# Single substitutions in a minibinder directed at bacterial tRNA pseudouridine synthase B

The surface covered by the binder on bacterial tRNA pseudouridine synthase B consisted of β-strands and their neighboring loops, with a mixture of nonpolar, polar and charged side chains. The binder was a helical miniprotein of 80 residues.

Target sequence: MDGILPVYKPVGMTSFDVIRAFKRTVVPDYKIGHGGTLDPFAEGLLLLLLGKATKQMNTLMALPKTYQAMAVLGARSDTLDRTGKIEQCGGVIVSQNQIEVVAKDFVGEIEQKIPEYSAAKVNGVPRYKLAREGKVQVQKSKLVTIYNLEIINSNYLNNRSIVEFEATVSSGTYIRQLSYDLFRTLGVESYLETLMRTQIGNYTMGNCAQVTDFETEEWKGKVKLLLLPVRDE

Starting binder sequence: LEVFRQARRTNRELFSVIRNNPVLTDADIAEVERLLRKAEALVRESEVYGGAEAERQRIEARDDVFRMQFFLKRVDRLRQ

Predicted starting complex, target first:
């Protein structure tokens, strides 16, 4: 079986867990990969690559990605997201207009710190492993491109300031770091509460398979109809 | 098709509730939930239509629904 299967990865699963769930039901005699990792705390679009489509892995991983995210202001997290140790930092008063003004400065090419809790490697060892062991790390950064950064809304709900935004970014951009840096420009502590990938290049979520469907006899009969062709992109 | 126009209109209403209310109340969230259910129903109703243009519009409508489901799931968690 050859093709690209868009899947909605739920929160809590690794990208490999999704592949494992698919393999359990199909029992394939062909290769399976994915077109870009999505952390367990995140959800949304994951492209499964079946058979010959695995040859497109590097091409698909290099495509721009679009994310919708929600930040909580007035608190910080050591992982920059809700999975870390959360420390409250007091009240926050910023308007959506103030955030939008600052967000414009992030559009374009920027230098981004690589988060301590990431899969990026230092001397062959992932940074998250070094951080867990308490080892001092050389601070590293990389150039990334922010193609678009739109503030969708800014609300106060149950004594929390929340900001929802959408970002379209180059491959390898850390949204947790982007969000943190954005609000630090306003002197505000924050962490990323939610993250959803909505687009990879021209692939969208509109026809995603659900992981819960993999075990149904109806879905097994439909899988060939859901596959997208291998494309030059 | 009219079903896709209604879906777009419903999505605009969803954004309006959130954007026009800097302080979100339980009543505001209930209205968003009602509008999301309406958008979900419109996407489901649209499944009877075939063709490339209908599929393109349906995909766009589904993307909007997923984004709103994402918003509500996390808002509900934060309210607890």
């Amino acid at each position: 079986m050859d093709g690209i299967l868009p899947v909605y990865k739920p929160v809590g699963m690794t990208s490999f867990d999704v592949i494992r769930a698919f393999k359990r039901t199909v029992v394939p005699d062909y290769k399976i990969g994915h077109g870009g990792t999505l952390d367990p705390f995140a959800e949304g679009l994951l492209l499964l690559l079946l058979g010959k489509a695995t040859k497109q892995m590097n091409t698909l991983m290099a495509l721009p990605k679009t994310y919708q995210a929600m930040a909580v202001l007035g608190a910080r997290s050591d992982t920059l997201d809700r999975t870390g140790k959360i420390e409250q930092c007091g009240g926050v008063i910023v308007s959506q207009n103030q955030i939008e003004v600052v967000a414009k400065d992030f559009v374009g090419e920027i230098e981004q710190k690589i988060p301590e809790y990431s899969a990026a490697k230092v001397n062959g060892v992932p940074r998250y492993k070094l951080a867990r062991e308490g080892k001092v790390q050389v601070q590293k950064s990389k150039l990334v491109t922010i193609y678009n950064l739109e503030i969708i809304n800014s609300n106060y709900l149950n004594n929390r300031s929340i900001v929802e935004f959408e970002a379209t970014v180059s491959s390898g951009t850390y949204i947790r770091q982007l969000s943190y840096d954005l609000f630090r420009t306003l002197g505000v502590e924050s962490y990323l509460e939610t993250l959803m990938r909505t687009q990879i290049g021209n692939y969208t979520m509109g026809n995603c398979a659900q992981v819960t469907d993999f075990e149904t006899e109806e879905w097994k009969g439909k899988v060939k109809l859901l596959l997208l062709p291998v494309r030059d992109e | 098709l009219e079903v896709f126009r209604q879906a777009r209109r419903t999505n605009r209403e969803l954004f309006s509730v959130i954007r026009n209310n800097p302080v979100l109340t339980d009543a505001d969230i209930a209205e968003v939930e009602r509008l999301l259910r309406k958008a979900e129903a419109l996407v489901r109703e649209s499944e009877v239509y075939g063709g490339a243009e209908a599929e393109r519009q349906r995909i766009e409508a589904r993307d909007d629904v997923f984004r709103m489901q994402f918003f509500l799931k996390r808002v509900d968690r934060l309210r607890q």

All structures were computed, and every binding effect is a prediction drawn from them, not a measurement. Each mutant carried one mutation in the binder and was compared with the parent sequence, meaning the best design up to that point.

## 1. Arginine in place of Phe15

Much tighter binding was computed for arginine in place of Phe15, in helix 1. The starting design could not be placed reliably on the target, whereas the mutant docked with Arg15 forming a salt bridge to Glu164 on a target strand. Pairing with this carboxylate, which a phenyl ring cannot do, probably helped to fix the binder's orientation. This mutant became the parent sequence.

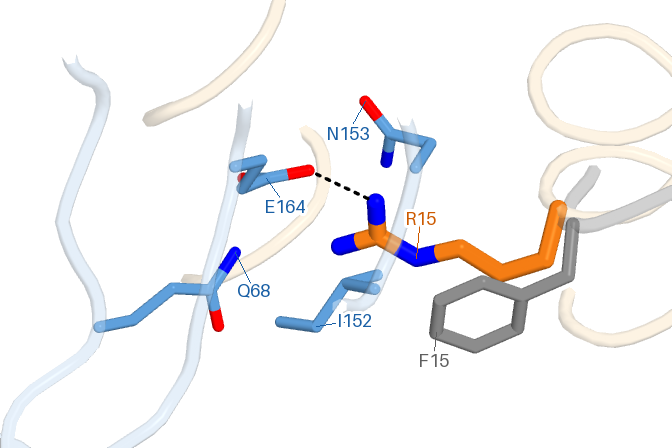
Arginine (orange) in place of Phe15 (gray), with target Gln68, Ile152, Asn153 and Glu164 in blue. Only one of the repeated predictions is pictured each time, with dashes for its possible hydrogen bonds; the description keeps to bonds found in a majority of the models.

## 2. Histidine in place of Ile18

What histidine in place of Ile18 did to predicted binding was reduce it sharply. In helix 1, Ile18 had rested against target Asn153 while its backbone hydrogen-bonded to target Asn155. Histidine kept the Asn153 contact and added a hydrogen bond there, but the link to Asn155 disappeared. The new polar bond apparently did not make up for losing an aliphatic side chain and the backbone interaction. Ile18 was retained.

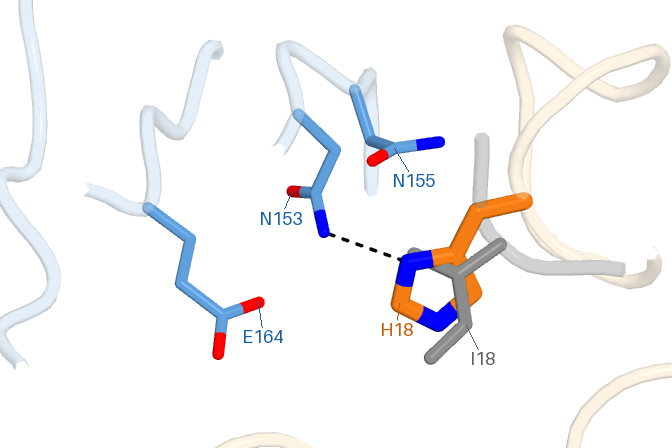
Histidine in place of Ile18, with target Asn153, Asn155 and Glu164.

## 3. Glutamate in place of Leu24

Glutamate in place of Leu24, in a binder loop, was predicted to render the binder far less potent at binding. Leucine had lain against target Asn155 and shared a main-chain hydrogen bond with target Tyr156. Glutamate touched both, along with target Leu157, and bonded to the Tyr156 backbone. However, the backbone bonds of binder Ile18 and Asn21 moved from target Asn155 to Asn153, and binder Pro22 lost its bond to Tyr156. This rearrangement may have outweighed the gains, which included a salt bridge from binder Arg19 to target Glu150. Leu24 stayed.

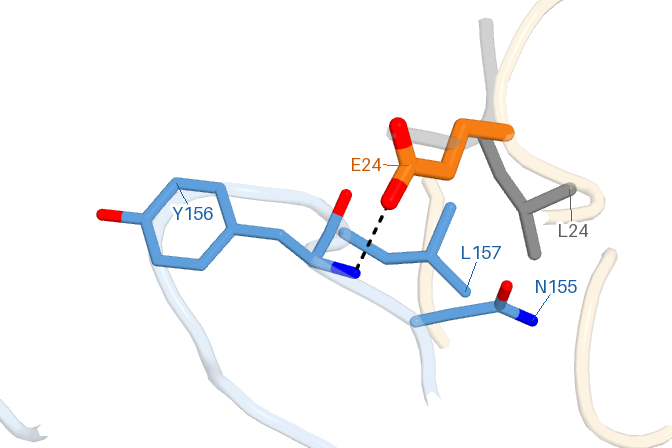
Glutamate in place of Leu24, with target Asn155, Tyr156 and Leu157.

## 4. Tryptophan in place of Asp63

Modeling of tryptophan in place of Asp63, in helix 3, gave severely impaired binding. Aspartate had only grazed target Thr198 and the loop from Thr204 to Gly206. Tryptophan lay against target Thr198 and Met205 and hydrogen-bonded to the Met205 backbone. Meanwhile, binder Arg67 lost its salt bridge to target Glu166, and binder Ile59 and Arg62 lost packing against target Asn207 and Gly206, respectively. The bulky indole seemed to make its contacts at its neighbors' expense, and it was not kept.

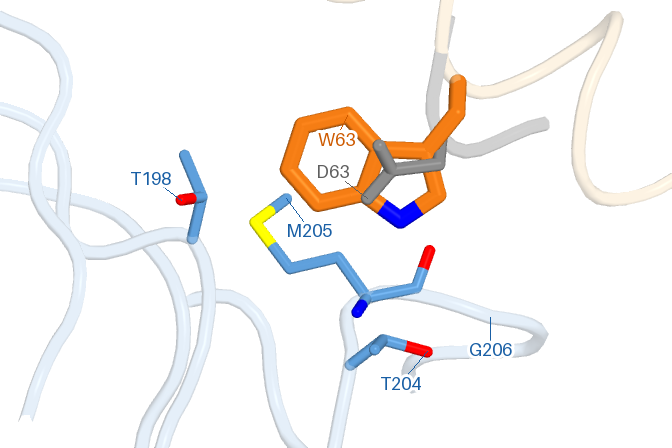
Tryptophan in place of Asp63, with target Thr198, Thr204, Met205 and Gly206.

## 5. Tyrosine in place of Arg67

For tyrosine in place of Arg67, in helix 3, the predicted outcome was a large loss of affinity. Arginine had engaged the target strands through a hydrogen bond to Gln68, a salt bridge to Glu166 and packing against Thr198. With tyrosine, no dependable binding arrangement emerged. A rigid, neutral ring presumably could not reproduce the reach and charge of arginine. The parent sequence was unchanged.

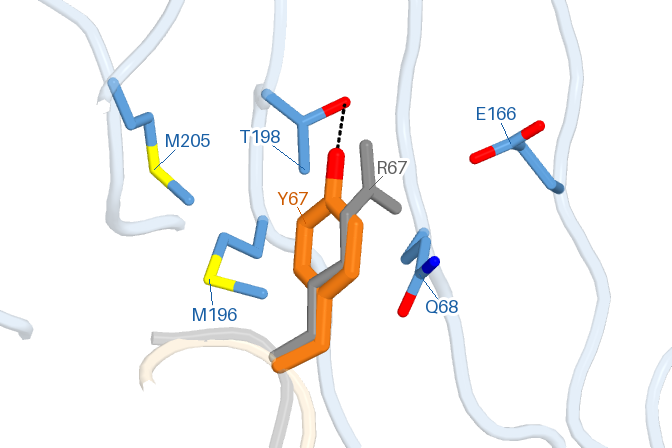
Tyrosine in place of Arg67, with target Gln68, Glu166, Met196, Thr198 and Met205.

## 6. Tyrosine in place of Arg62

Much weaker binding was computed for tyrosine in place of Arg62, also in helix 3. Arginine had lain against Gly206 in a target loop, which tyrosine scarcely reached. A flexible side chain may follow the exposed backbone at a glycine better than a ring can, although this small change in contact did not explain the size of the effect. Arg62 was retained.

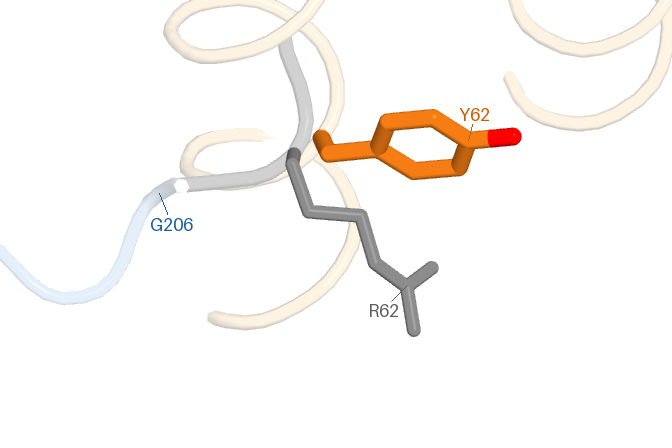
Tyrosine in place of Arg62, with target Gly206.

## 7. Glutamine in place of Ile59

The predicted effect of glutamine in place of Ile59, in helix 3, was to reduce binding greatly. Isoleucine had fitted against target Gly206 and Asn207, whereas glutamine only brushed target Thr204 and Asn207. Along the helix, binder Arg62 left target Gly206, binder Arg67 lost its hydrogen bond to target Gln68, and binder Lys73 lost its salt bridge to target Glu43. The branched nonpolar side chain may thus have helped to seat the whole helix, and it was kept.

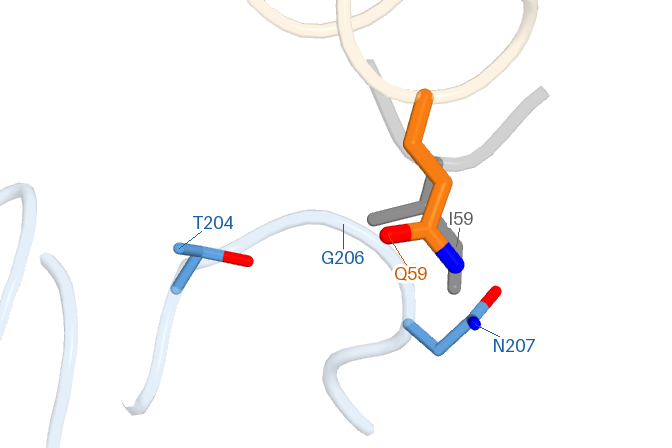
Glutamine in place of Ile59, with target Thr204, Gly206 and Asn207.

## 8. Aspartate in place of Arg15

Aspartate in place of Arg15 was predicted to make the binder far less potent at binding. The salt bridge from helix 1 to target Glu164 was no longer possible, and the binder's placement became uncertain, as it had been with phenylalanine. Repulsion between carboxylates may have contributed, but the feature common to both variants was the absence of a positive charge. Arg15 stayed.

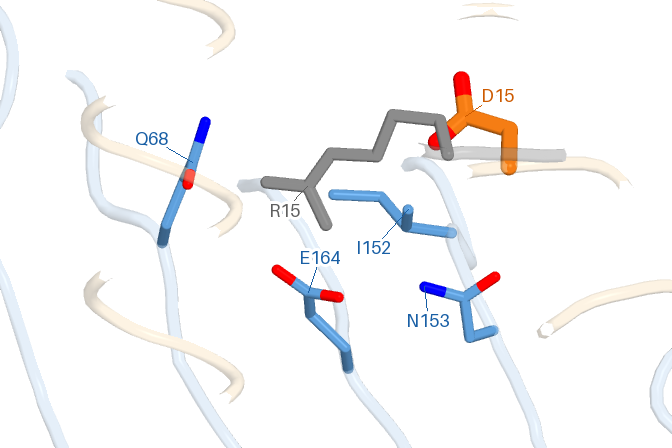
Aspartate in place of Arg15, with target Gln68, Ile152, Asn153 and Glu164.

## 9. Glutamate in place of Ile59

Modeling of glutamate in place of Ile59 gave impaired binding, though less so than with glutamine. Glutamate preserved the packing against target Gly206 and Asn207 and hydrogen-bonded to Asn207, as did binder Glu55 and Arg62. The contacts alone therefore did not explain the decline. Both polar replacements may have paid a cost for shedding water that isoleucine avoided. The mutation was not carried forward.

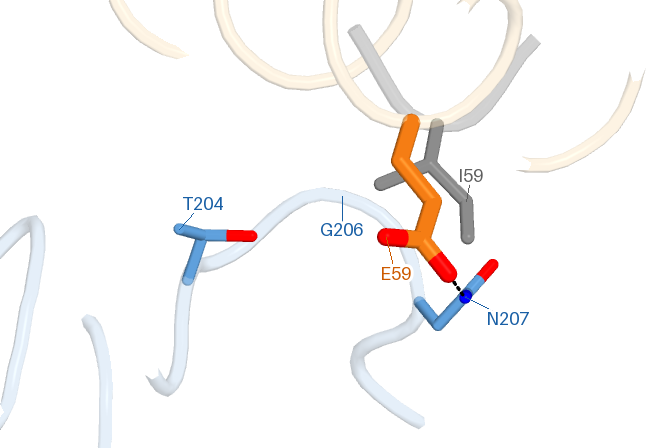
Glutamate in place of Ile59, with target Thr204, Gly206 and Asn207.

## 10. Threonine in place of Arg67

For threonine in place of Arg67, the prediction was a large loss of affinity. Threonine touched target Gln68 and Met196 but lacked arginine's hydrogen bond to Gln68 and salt bridge to target Glu166. Binder Phe66 also parted from target Tyr8, and binder Phe70 from Gln68. A short, neutral side chain appeared unable to secure this part of helix 3, and Arg67 remained.

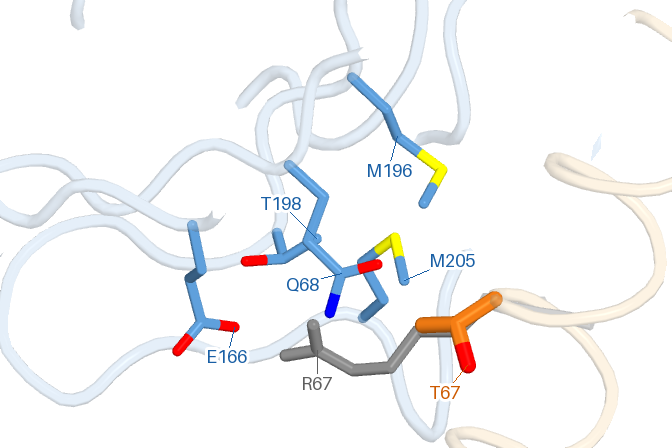
Threonine in place of Arg67, with target Gln68, Glu166, Met196, Thr198 and Met205.

## 11. Serine in place of Arg67

Much weaker binding was computed for serine in place of Arg67. Serine did hydrogen-bond to target Gln68, but the interactions with target Glu166 and Thr198 were absent, and binder Phe66 again left target Tyr8. Taken with tyrosine and threonine, this suggested that hydrogen bonding was insufficient and that the position needed length together with positive charge. The parent sequence was kept.

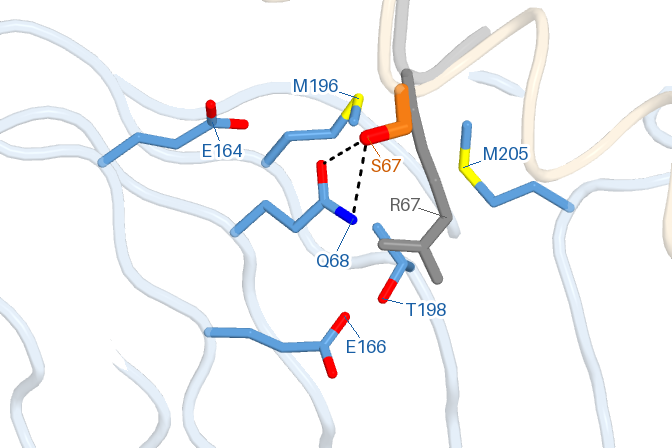
Serine in place of Arg67, with target residues including Gln68, Glu166 and Thr198.

## 12. Valine in place of Phe71

What valine in place of Phe71, in helix 3, did to predicted binding was essentially nothing. The ring had rested on target Met70, while the smaller valine only skimmed target Gln68 and Glu164. New contacts from binder Asp63 to target Met205 and from binder Phe66 to target Cys208 may have compensated, or the ring may have contributed little. Phe71 was retained.

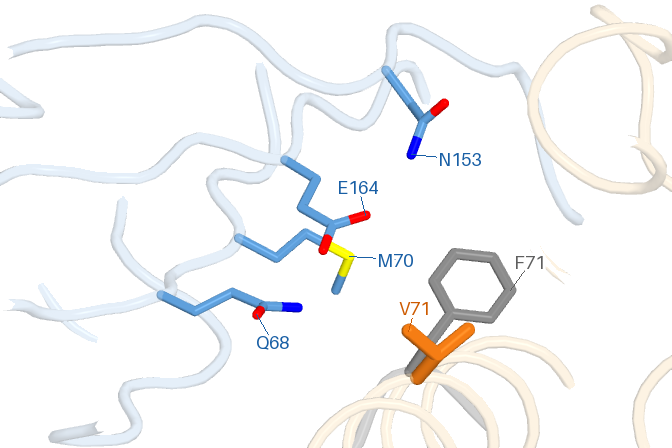
Valine in place of Phe71, with target Gln68, Met70, Asn153 and Glu164.

## 13. Tyrosine in place of Phe66

Tyrosine in place of Phe66, in helix 3, was predicted to render the binder more potent at binding. The ring still lay against target Tyr8 and Met205, and the residue now hydrogen-bonded to target Gln210. Binder Arg74 also gained a hydrogen bond to target Thr194. The benefit probably came from adding a hydroxyl near a polar partner without disturbing the existing packing. This mutant became the parent sequence.

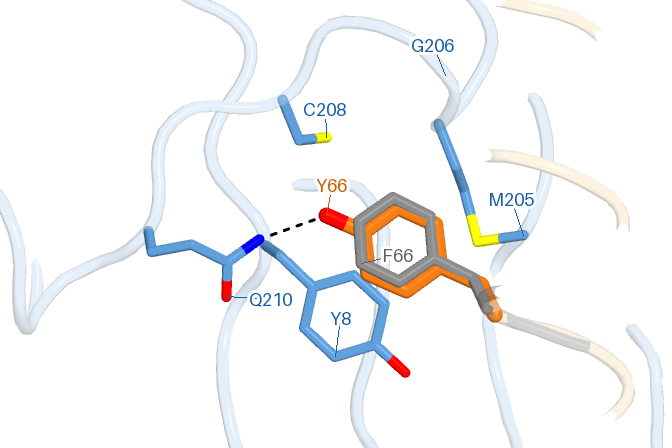
Tyrosine in place of Phe66, with target Tyr8, Met205, Gly206, Cys208 and Gln210.

## 14. Glycine in place of Arg74

Modeling of glycine in place of Arg74, in helix 3, gave improved binding. Arginine had formed a salt bridge with target Glu43, touched target Met70 and Thr194, and hydrogen-bonded to the latter. Glycine made only marginal contact. Elsewhere, binder Asp63 and Arg67 settled against target Met205 and binder Arg77 against target Glu193, while binder Arg79 lost a backbone bond to target Asn158. Removing the long side chain may have let the helix sit more closely, although glycine generally destabilizes helices. The mutation was carried into the parent sequence.

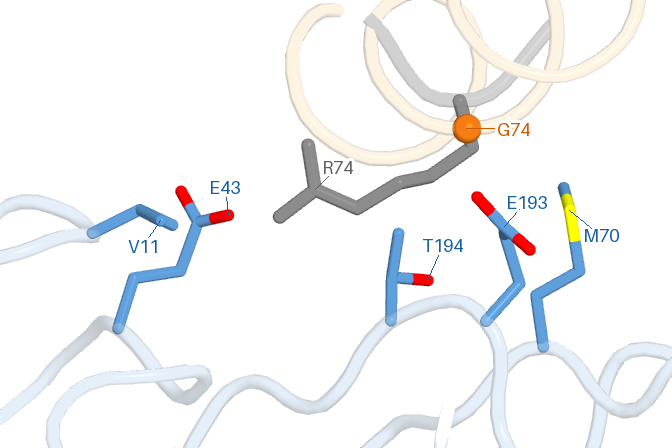
Glycine in place of Arg74, with target Val11, Glu43, Met70, Glu193 and Thr194.

## 15. Tyrosine in place of Val23

For tyrosine in place of Val23, in a binder loop, the predicted outcome was no appreciable change in affinity. Valine had hardly reached target Tyr156, whereas tyrosine lay against it, and binder Arg77 gained a salt bridge to target Glu193. These additions brought no evident benefit, for reasons the contacts did not reveal. Val23 stayed.

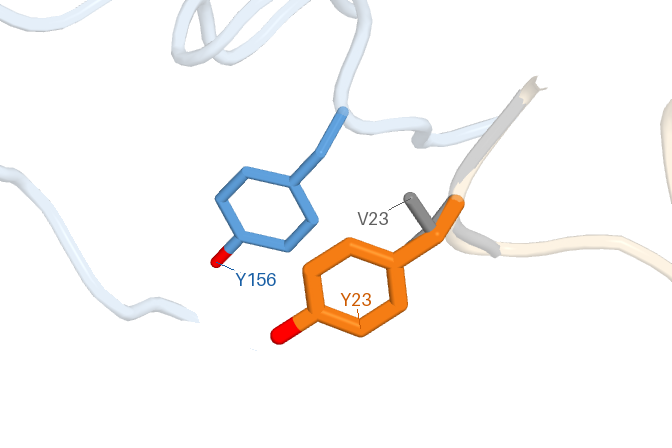
Tyrosine in place of Val23, with target Tyr156.

## 16. Lysine in place of Arg19

Essentially unaltered binding was computed for lysine in place of Arg19, in helix 1. Neither residue made persistent contact with the target. Binder Leu78 gained packing against target Leu157, while binder Arg67 lost it against target Met205. A charge-preserving exchange away from the main contacts was plausibly easy to tolerate. Arg19 was retained.

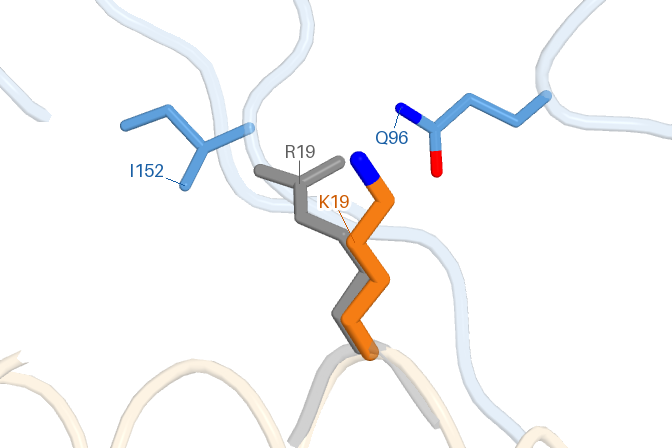
Lysine in place of Arg19, with target Gln96 and Ile152.

## The final design and the preferences of this surface

The best design carried arginine in place of Phe15, tyrosine in place of Phe66 and glycine in place of Arg74. Its predicted binding was far better than that of the start, and its interface was modeled with confidence.

Final binder sequence: LEVFRQARRTNRELRSVIRNNPVLTDADIAEVERLLRKAEALVRESEVYGGAEAERQRIEARDDVYRMQFFLKGVDRLRQ

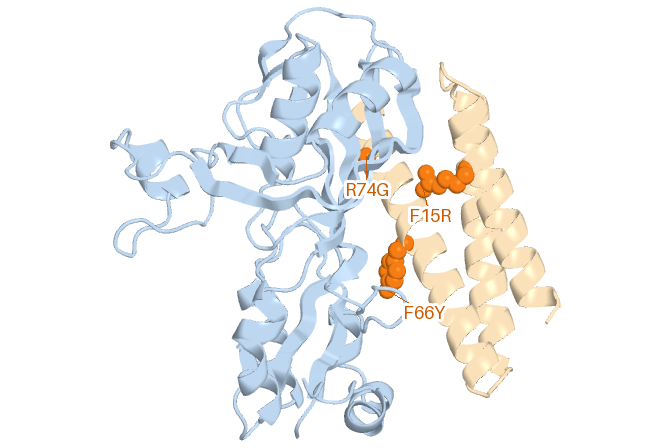
The whole final complex, with the target in pale blue, the binder in pale orange and the side chains that differ from the start as orange spheres.

The predictions favored long, positively charged side chains at binder positions 15 and 67, where arginines paired with target Glu164 and Glu166. Along target loop residues 204 to 207, they favored nonpolar Ile59, flexible Arg62 and compact Asp63 in the binder, with Tyr66 combining aromatic packing and a hydrogen bond to target Gln210. Aliphatic Ile18 and Leu24 in the binder accompanied backbone hydrogen bonds to target Asn155 and Tyr156, and glycine was preferred to arginine at binder position 74. Binder Phe70 packed broadly across the target strands and Lys73 paired with target Glu43, but neither was varied. Binder positions 19, 23 and 71 tolerated the one substitution tried at each.

The predictions disfavored removing the positive charge at binder position 15 or 67, placing large aromatic rings at 62 or 63, and introducing polar residues at 18, 24 or 59, even where the replacement made new contacts of its own.